Designing an antibody Fv against a DUF4258 domain-containing protein

The target is a DUF4258 domain-containing protein from Methylorubrum: MDTQSIDVSYQAEPGYDRLSDSEKAEVADRLGNPAAHPELHRHVADDRVLTRIGRTKRVLWTRSEDGRARILSVVDRAGL

The starting Fv, numbered sequentially along each chain: VH: EVQLVESGGGLVKPGGSLKLSCTASGFTFSDSYMSWVRQTPEKRLEWVAFISKDGSKKYYPDTVKGRFTISRDNAENTLYLQMSSLKSEDTAIYYCARRDPYGFDYWGLGTTLTVSS VL: DIQMTQSPSSLSASLGGRVTITCKASQDIIIFLAWYQHKPGKGPRLLIHYTTTLQPGIPSRFSGSGSGRDYSFSISNLEPEDVATYYCLQDLESYSFGAGTKLELK

Backbone model:
């Protein structure tokens, strides 16, 4: 069970702040254990992952050197 | 109607200091992320500072880090930029901008800083 | 740092015509590319975010496209109020603007 903190980059803070509590919980779950839902994650660069959250949202993230998931951007755009 | 009004620009000698202000209206200022962006004489746009809603987190590019301090007073709906150790390359029009998830969606008209001997 | 190379630096076009401006990023910025319009004496205006999405109130004659490192912005059916300088912005990592494109009418 993932309980690790999420690290949010400053350029991602406005988008992350607008996520609901359930969406933030979904982010923590899906980024903490990405192998559980391989179909929700798309590798878009060497170390960057785009992960589906809810119906229309995506979170771009990477794994930091300290092992935490670092959110680089939050996108609310269907069909991405 | 969202309005952002910058003030405090002027002529300063190298090594000097100046504080810019930006007064906000037409939205809940304390719910918004804010930034300063400048336009150089060469017409390039450069981000210079970013501040969280409650003022607790502040971010800068390396070009101004240690010399510029962004701050805010949410009771007065005012954003500030304290600039010190000013250099000629700091000459620019300084814009106050609101940052939402999609971009810098509202900007002021700017205030001009000139750093010259 | 991500550098944005914008071209052309200036262009001139006729009323009713079409222009295209490009930005190339020094690395993959996925879709995190915005376009701004800037007129003298005013602050910049956000036109497009996420490469293709128009801000509310922006006419559909403005459009954007691209992915990866290569992005384009077009204005069709040019009108006099389109005279401005246009900038791209990446906001994937920090904030980097292109150098701008000054649009004039013939």
């Amino acid at each position: 069970m993932d309980t690790q903190s999420i690290d949010v980059s400053y350029q991602a803070e406005p988008g992350y702040d607008r996520l609901s509590d359930s969406e933030k919980a979904e982010v923590a779950d899906r980024l903490g254990n990405p192998a559980a839902h391989p179909e929700l994650h798309r590798h878009v660069a060497d170390d960057r992952v785009l992960t589906r959250i809810g119906r229309t949202k995506r979170v771009l993230w990477t794994r930091s050197e300290d092992g935490r998931a670092r959110i680089l951007s939050v996108v609310d755009r269907a069909g991405l | 109607e969202v309005q952002l009004v910058e003030s405090g620009g002027g002529l300063v000698k190298p090594g000097g200091s100046l504080k810019l202000s930006c007064t906000a209206s037409g939205f809940t200022f304390s719910d918004s992320y804010m930034s300063w962006v400048r336009q150089t004489p060469e017409k390039r746009l450069e981000w210079v500072a970013f501040i969280s809603k409650d003022g607790s987190k502040k971010y800068y590019p390396d070009t101004v880090k240690g010399r510029f301090t962004i701050s805010r007073d949410n009771a007065e709906n005012t954003l500030y930029l304290q600039m010190s150790s000013l250099k000629s390359e700091d000459t620019a029009i300084y814009y106050c901008a609101r940052r939402d998830p999609y971009g810098f969606d509202y900007w002021g008209l700017g205030t001009t800083l000139t750093v010259s001997s | 740092d991500i550098q944005m190379t914008q071209s052309p630096s200036s262009l001139s076009a006729s009323l009713g015509g079409r222009v295209t401006i490009t930005c190339k990023a020094s690395q993959d910025i996925i879709i995190f590319l915005a376009w701004y319009q800037h007129k003298p004496g005013k602050g910049p205006r956000l036109l497009i975010h996420y490469t293709t999405t128009l801000q509310p109130g922006i006419p559909s004659r403005f459009s954007g496209s691209g992915s990866g490192r290569d992005y384009s912005f077009s204005i069709s059916n040019l009108e006099p109020e389109d005279v401005a300088t246009y900038y791209c912005l990446q906001d994937l990592e920090s904030y980097s603007f292109g150098a701008g494109t000054k649009l004039e009418l013939k």

Every structure and binding effect described here is computed, not measured in an experiment.

1. Light-chain L92, in CDR-L3, packs against target L60 and makes a backbone hydrogen bond to Q11. Is L92M predicted to bind worse than the start? No, better. Methionine keeps both contacts and adds packing on target R48, probably through its longer, flexible reach. Light-chain S94 also gains a backbone bond to Q11. This variant becomes the running best.

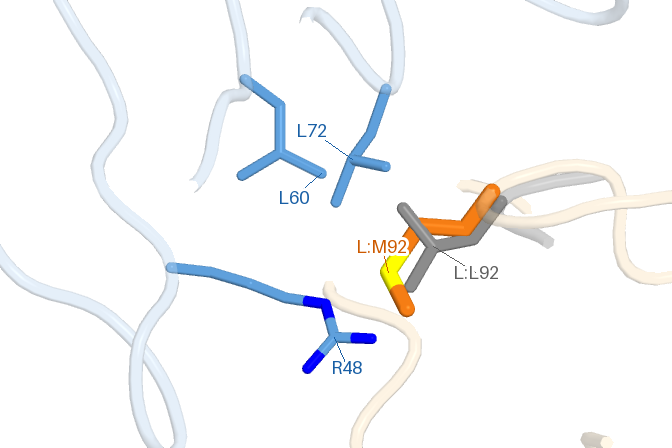
Light-chain L92M near target R48, L60 and L72, with the old side chain gray, the new one orange and target residues blue. These views use one predicted model apiece and draw its polar contacts as dashes; only those that persist from model to model count as bonds in the text.

2. Heavy-chain K53 (CDR-H2) forms a salt bridge with target D17, and light-chain I30 (CDR-L1) packs on target V44 and L60. What is the expected outcome of K53R + I30A? Binding is likely much impaired. Arginine keeps the bridge, but alanine no longer reaches L60. Lost hydrophobic packing is a plausible cause, though neither mutation is tested alone.

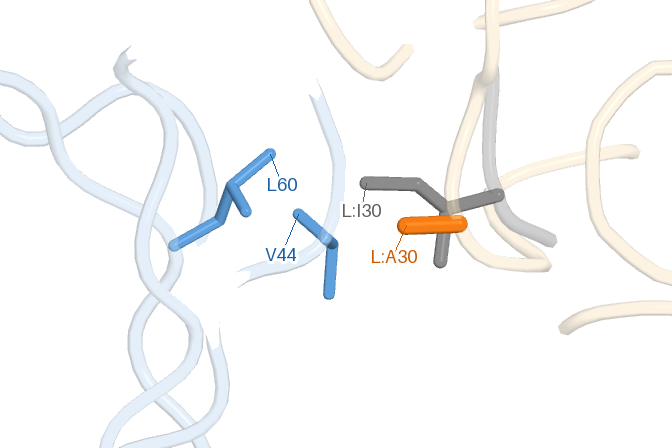
Light-chain I30A near target V44 and L60.

3. Light-chain I31 grazes target V75 and R77, while light-chain E93 pairs with target R48 and packs on L72. Is I31Y + E93K harmful or helpful? Very harmful, by prediction. Tyrosine only brushes target R42, lysine only brushes Q11, and neighbouring contacts rearrange. A positive charge near R48 may be unwelcome, or the ring may fit poorly.

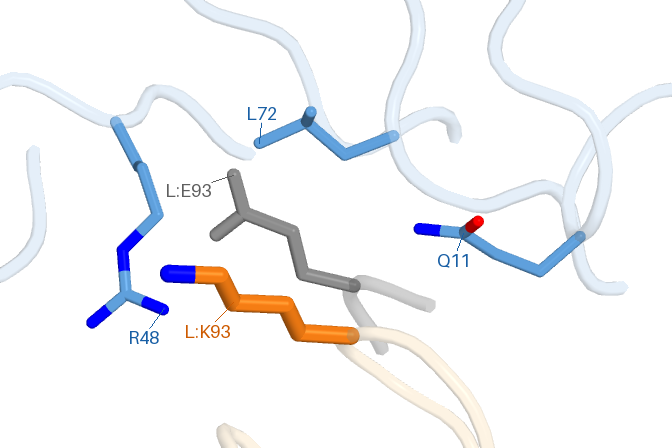
Light-chain E93K near target Q11, R48 and L72.

4. Heavy-chain K53 pairs with target D17, whereas light-chain T53 (CDR-L2) has no steady contact. Is predicted binding gained or reduced with heavy-chain K53E + light-chain T53I? Reduced. Isoleucine packs on target R77 and heavy-chain Y33 gains hydrogen bonds, but glutamate puts a negative charge beside D17. That repulsion probably outweighs the gains.

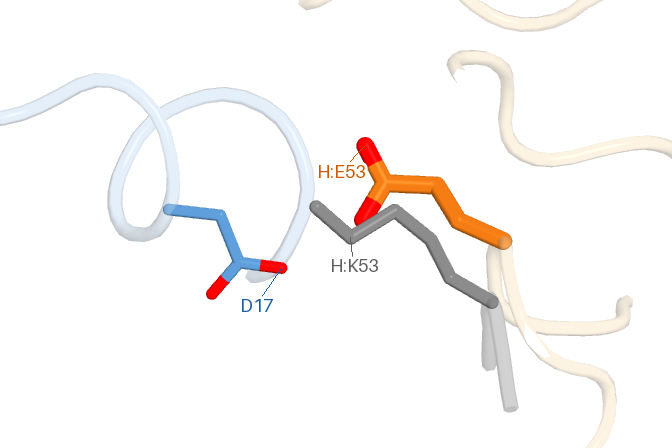
Heavy-chain K53E near target D17.

5. Light-chain E93 bridges to target R48 and rests against L72. How would you describe the predicted impact of E93I? Negligible. Isoleucine only skims target Q11 and R48, and some nearby packing disappears. The bridge seems dispensable, so its loss alone is unlikely to explain variant 3. The running best keeps glutamate.

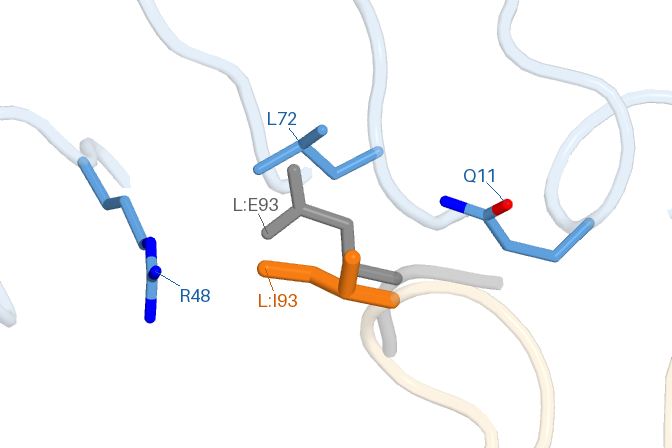
Light-chain E93I near target Q11, R48 and L72.

6. Light-chain S94 hydrogen-bonds to target Y10 and, through its backbone, to Q11. Is heavy-chain K53Q + light-chain S94V, which also alters D17's salt-bridge partner, expected to bind worse? Yes, far worse. Glutamine hardly meets target D17, and valine makes neither of serine's bonds. Polar contacts weaken at two sites, and either could be responsible.

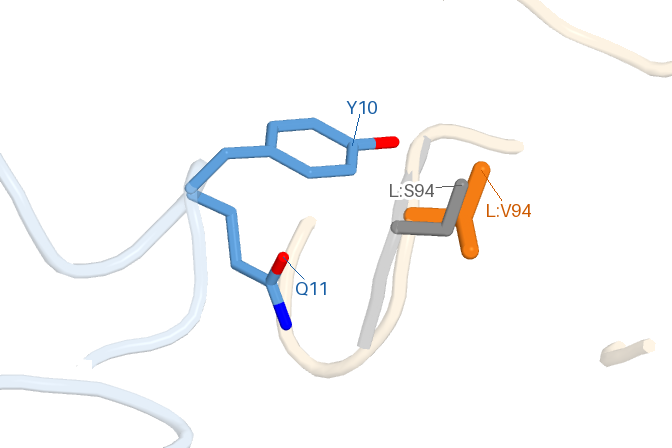
Light-chain S94V near target Y10 and Q11.

7. What outcome is expected from light-chain S94G, at the same serine bonded to target Y10 and Q11? Binding is likely comparable to the running best, which stays unchanged. Glycine gives up the Y10 bond but keeps the backbone bond to Q11. The hydroxyl appears optional, and backbone placement may matter more.

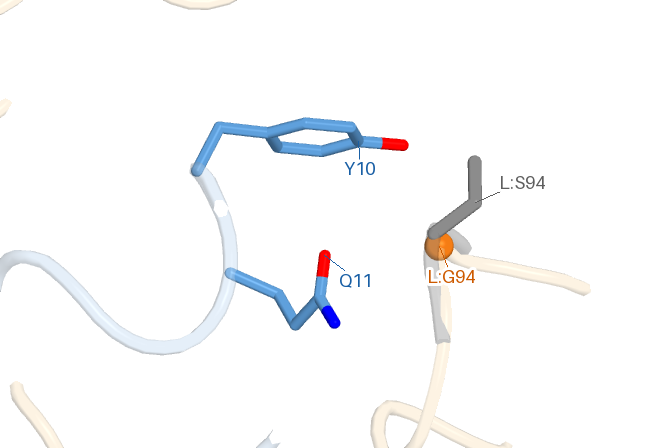
Light-chain S94G near target Y10 and Q11.

8. Heavy-chain P101, in CDR-H3, sits against target P14, G15 and R18, and light-chain S94 bonds to Y10 and Q11. Is P101F + S94T harmful or helpful? The prediction is very harmful. Phenylalanine leaves target P14 and reaches V74, V75 and D76. Threonine, like valine, loses both serine bonds, suggesting that a branched side chain displaces the backbone from Q11.

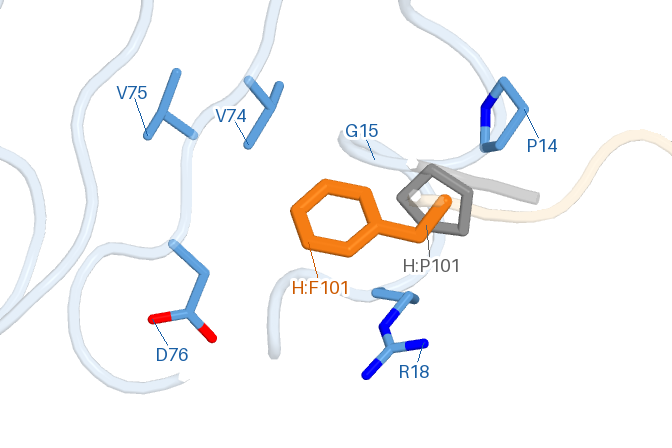
Heavy-chain P101F near target P14, G15, R18, V74, V75 and D76.

9. Is modelled binding gained or reduced with heavy-chain P101L, replacing the proline against target P14, G15 and R18? Reduced. Leucine packs only on R18. It probably gives up proline's close fit to the helix without offering anything in exchange.

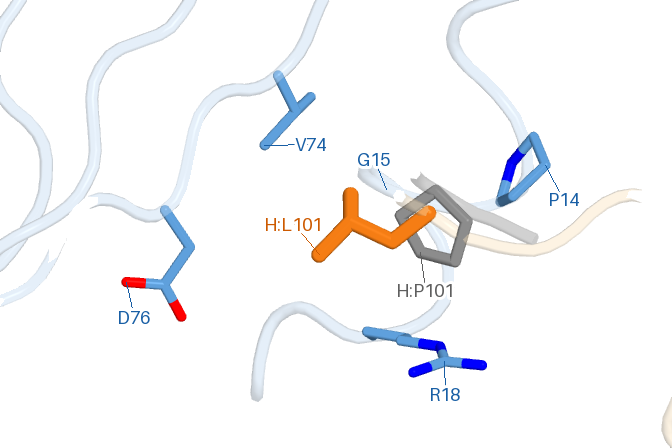
Heavy-chain P101L near target P14, G15, R18, V74 and D76.

10. Light-chain Y95 packs on target Y10 and Q11, and heavy-chain P101 on P14, G15 and R18. How would you describe the impact of P101F + Y95F on binding? Negative, the prediction says. Light-chain F95 keeps tyrosine's packing, and heavy-chain F101 again trades P14 for V74 through D76. A wider footprint does not ensure a better fit, although the missing hydroxyl could also contribute.

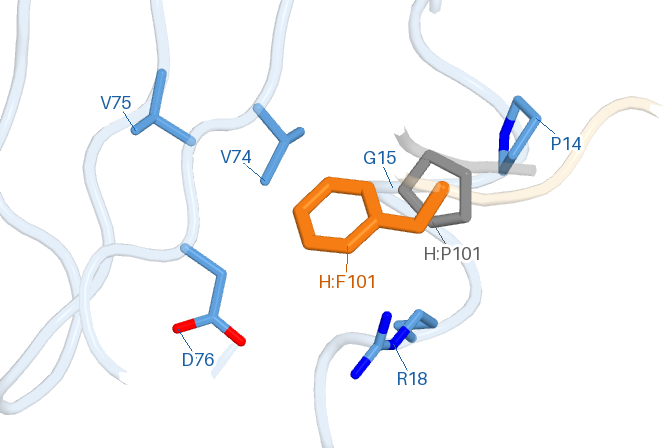
Heavy-chain P101F near target P14, G15, R18, V74, V75 and D76.

11. Light-chain D91 makes only glancing contact with target Q11. Is D91N predicted to bind worse? Yes, worse. Asparagine touches Q11 just as lightly, and heavy-chain R99 even gains a hydrogen bond to its backbone. The contacts do not explain this result.

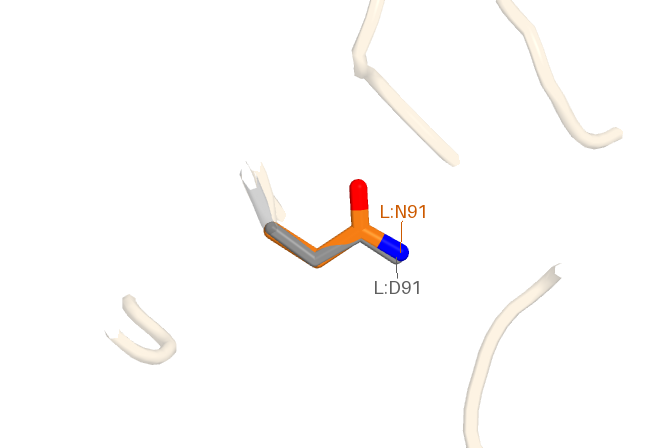
Light-chain D91N, with no target residue close enough to be drawn.

12. Light-chain I30 packs on target V44 and L60, while light-chain M92 packs on R48 and L60 and bonds to Q11. What is the expected outcome of I30M + M92H? Binding is likely severely impaired. The complex cannot be placed reliably, so the new contacts are unknown. Changing both residues at once may disrupt their shared hydrophobic patch around L60.

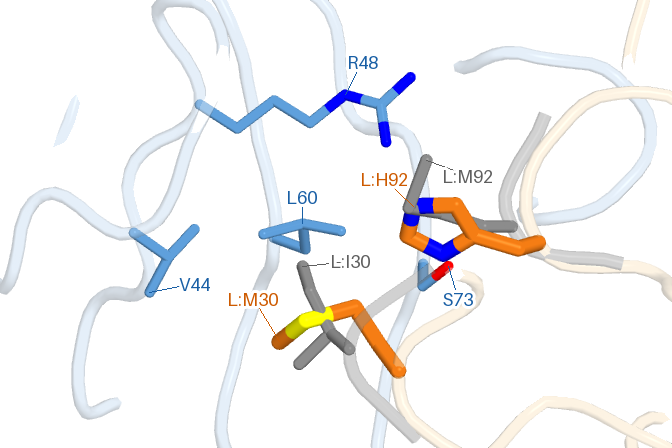
Light-chain I30M + M92H near target V44, R48, L60 and S73.

13. Heavy-chain Y33 (CDR-H1) lies against target E13, P14 and D17, and light-chain S94 bonds to Y10 and Q11. Is Y33F + S94G harmful or helpful? Helpful, by prediction. Phenylalanine keeps the packing, glycine keeps the Q11 bond, and heavy-chain F50 now reaches E13. Since S94G alone is neutral, Y33F is the likelier contributor, perhaps by letting the rings settle against the helix. Both enter the running best.

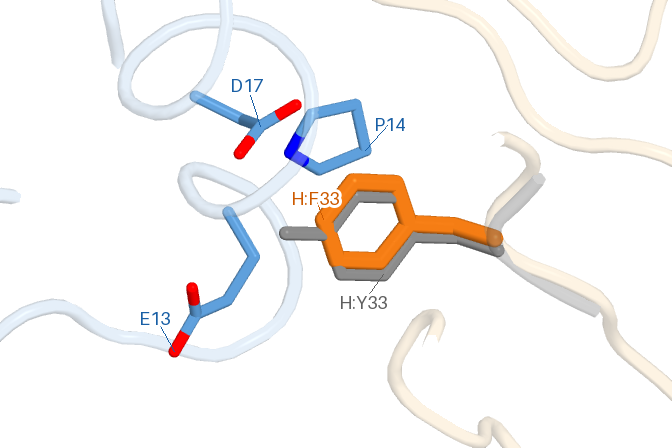
Heavy-chain Y33F near target E13, P14 and D17.

14. Heavy-chain K57 forms a salt bridge with target E13, and heavy-chain P101 meets P14, G15 and R18. Is predicted binding gained or reduced with K57R + P101W? Neither; it is about unchanged. Arginine keeps the bridge and adds packing. Tryptophan leaves P14, spreads to the target's own K57 and V74 through D76, and bonds to V74's backbone. Gains and costs may cancel, and neither mutation is kept.

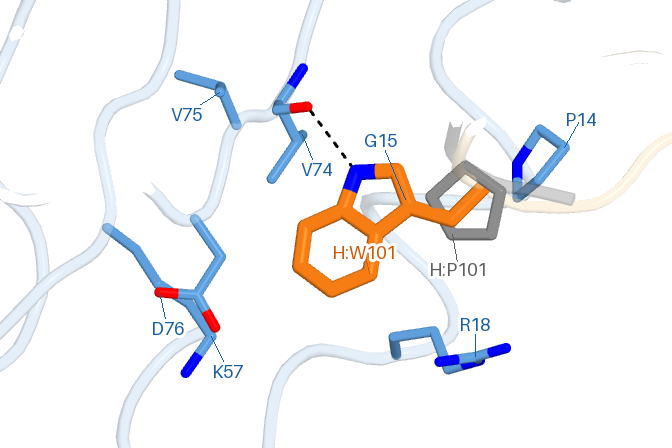
Heavy-chain P101W near target P14, G15, R18, K57, V74, V75 and D76.

15. Heavy-chain F50 covers target Y10, E13 and P14, while heavy-chain K53 packs and pairs with D17. How would you describe the predicted impact of F50I + K53Y? Strongly negative. Isoleucine retains only Y10, and tyrosine touches D17 without a salt bridge. Losing the broad ring, the charge or both probably loosens the hold on this helix.

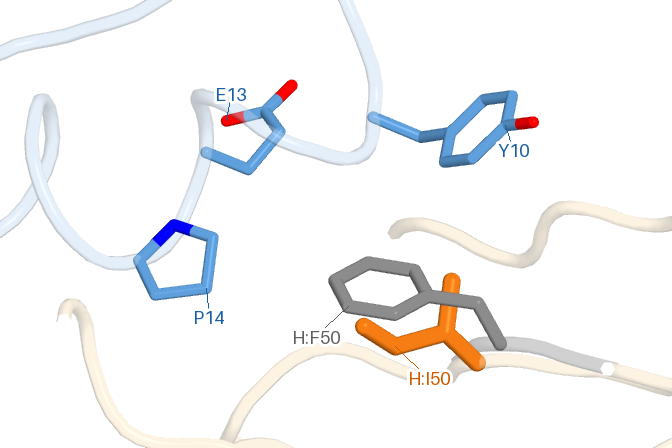
Heavy-chain F50I near target Y10, E13 and P14.

16. Heavy-chain K57 pairs with target E13, and light-chain T52 (CDR-L2) hydrogen-bonds to target R77. Is K57R + T52D expected to bind worse? No, better. Aspartate turns the R77 contact into a salt bridge, arginine both packs and pairs with E13, and heavy-chain Y59 gains a bond to E13. Better charge pairing is the likely reason, though the credit cannot be divided. Both join the running best.

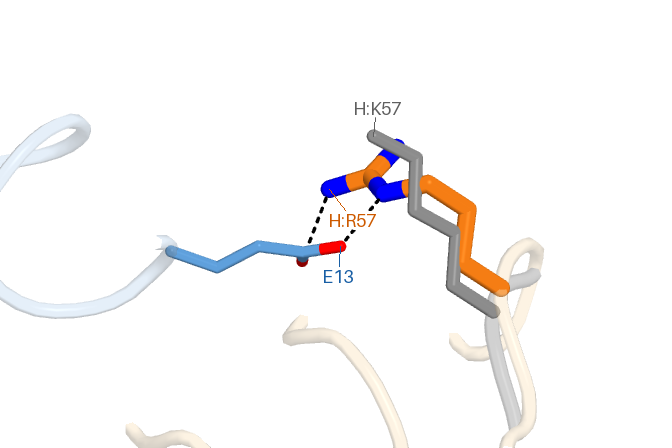
Heavy-chain K57R near target E13.

17. Heavy-chain P101 rests on target P14, G15 and R18, and light-chain F32 (CDR-L1) on target S73 and V75. What is the expected outcome of P101E + F32L? Binding is likely improved. Glutamate packs on R18 and forms a salt bridge with it, while leucine only skims L60, S73 and V75. The bridge may supply the compensation that P101L lacks, but neither mutation is isolated. Both are kept.

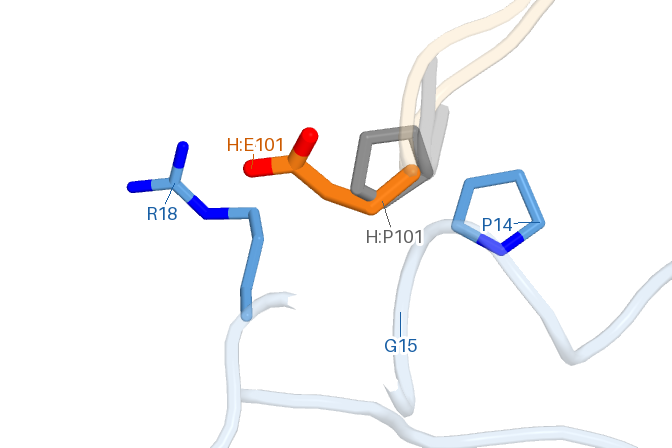
Heavy-chain P101E near target P14, G15 and R18.

Variant 17 is the best overall, with a confidently modelled interface and predicted binding far better than the start. It carries heavy-chain Y33F + K57R + P101E and light-chain F32L + T52D + L92M + S94G.

Its sequence is: VH: EVQLVESGGGLVKPGGSLKLSCTASGFTFSDSFMSWVRQTPEKRLEWVAFISKDGSRKYYPDTVKGRFTISRDNAENTLYLQMSSLKSEDTAIYYCARRDEYGFDYWGLGTTLTVSS VL: DIQMTQSPSSLSASLGGRVTITCKASQDIIILLAWYQHKPGKGPRLLIHYTDTLQPGIPSRFSGSGSGRDYSFSISNLEPEDVATYYCLQDMEGYSFGAGTKLELK

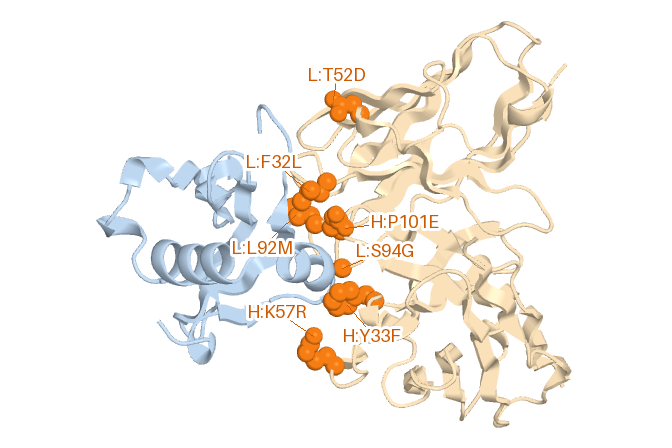
The final complex, with the target pale blue, the binder pale orange and side chains that differ from the start as orange spheres.

The predictions favor aromatic rings against the target's Y10 to P14 stretch, supplied by heavy-chain F33, W47, F50 and Y59 and light-chain Y95. They also favor complementary charges: heavy-chain K53 for target D17, heavy-chain R57 for E13, heavy-chain E101 for R18 and light-chain D52 for R77. Most of that evidence comes from paired mutations.

On the light chain, they favor hydrophobic I30 and M92 around target L60, glycine or serine at 94 to preserve the backbone bond to Q11, and aspartate at 91. The salt bridge from light-chain E93 looks optional.

They argue against leucine or phenylalanine at heavy-chain 101 and, less certainly, against removing the positive charge at heavy-chain 53, shrinking heavy-chain F50 or light-chain I30, branching at light-chain 94, or combining light-chain I31Y + E93K.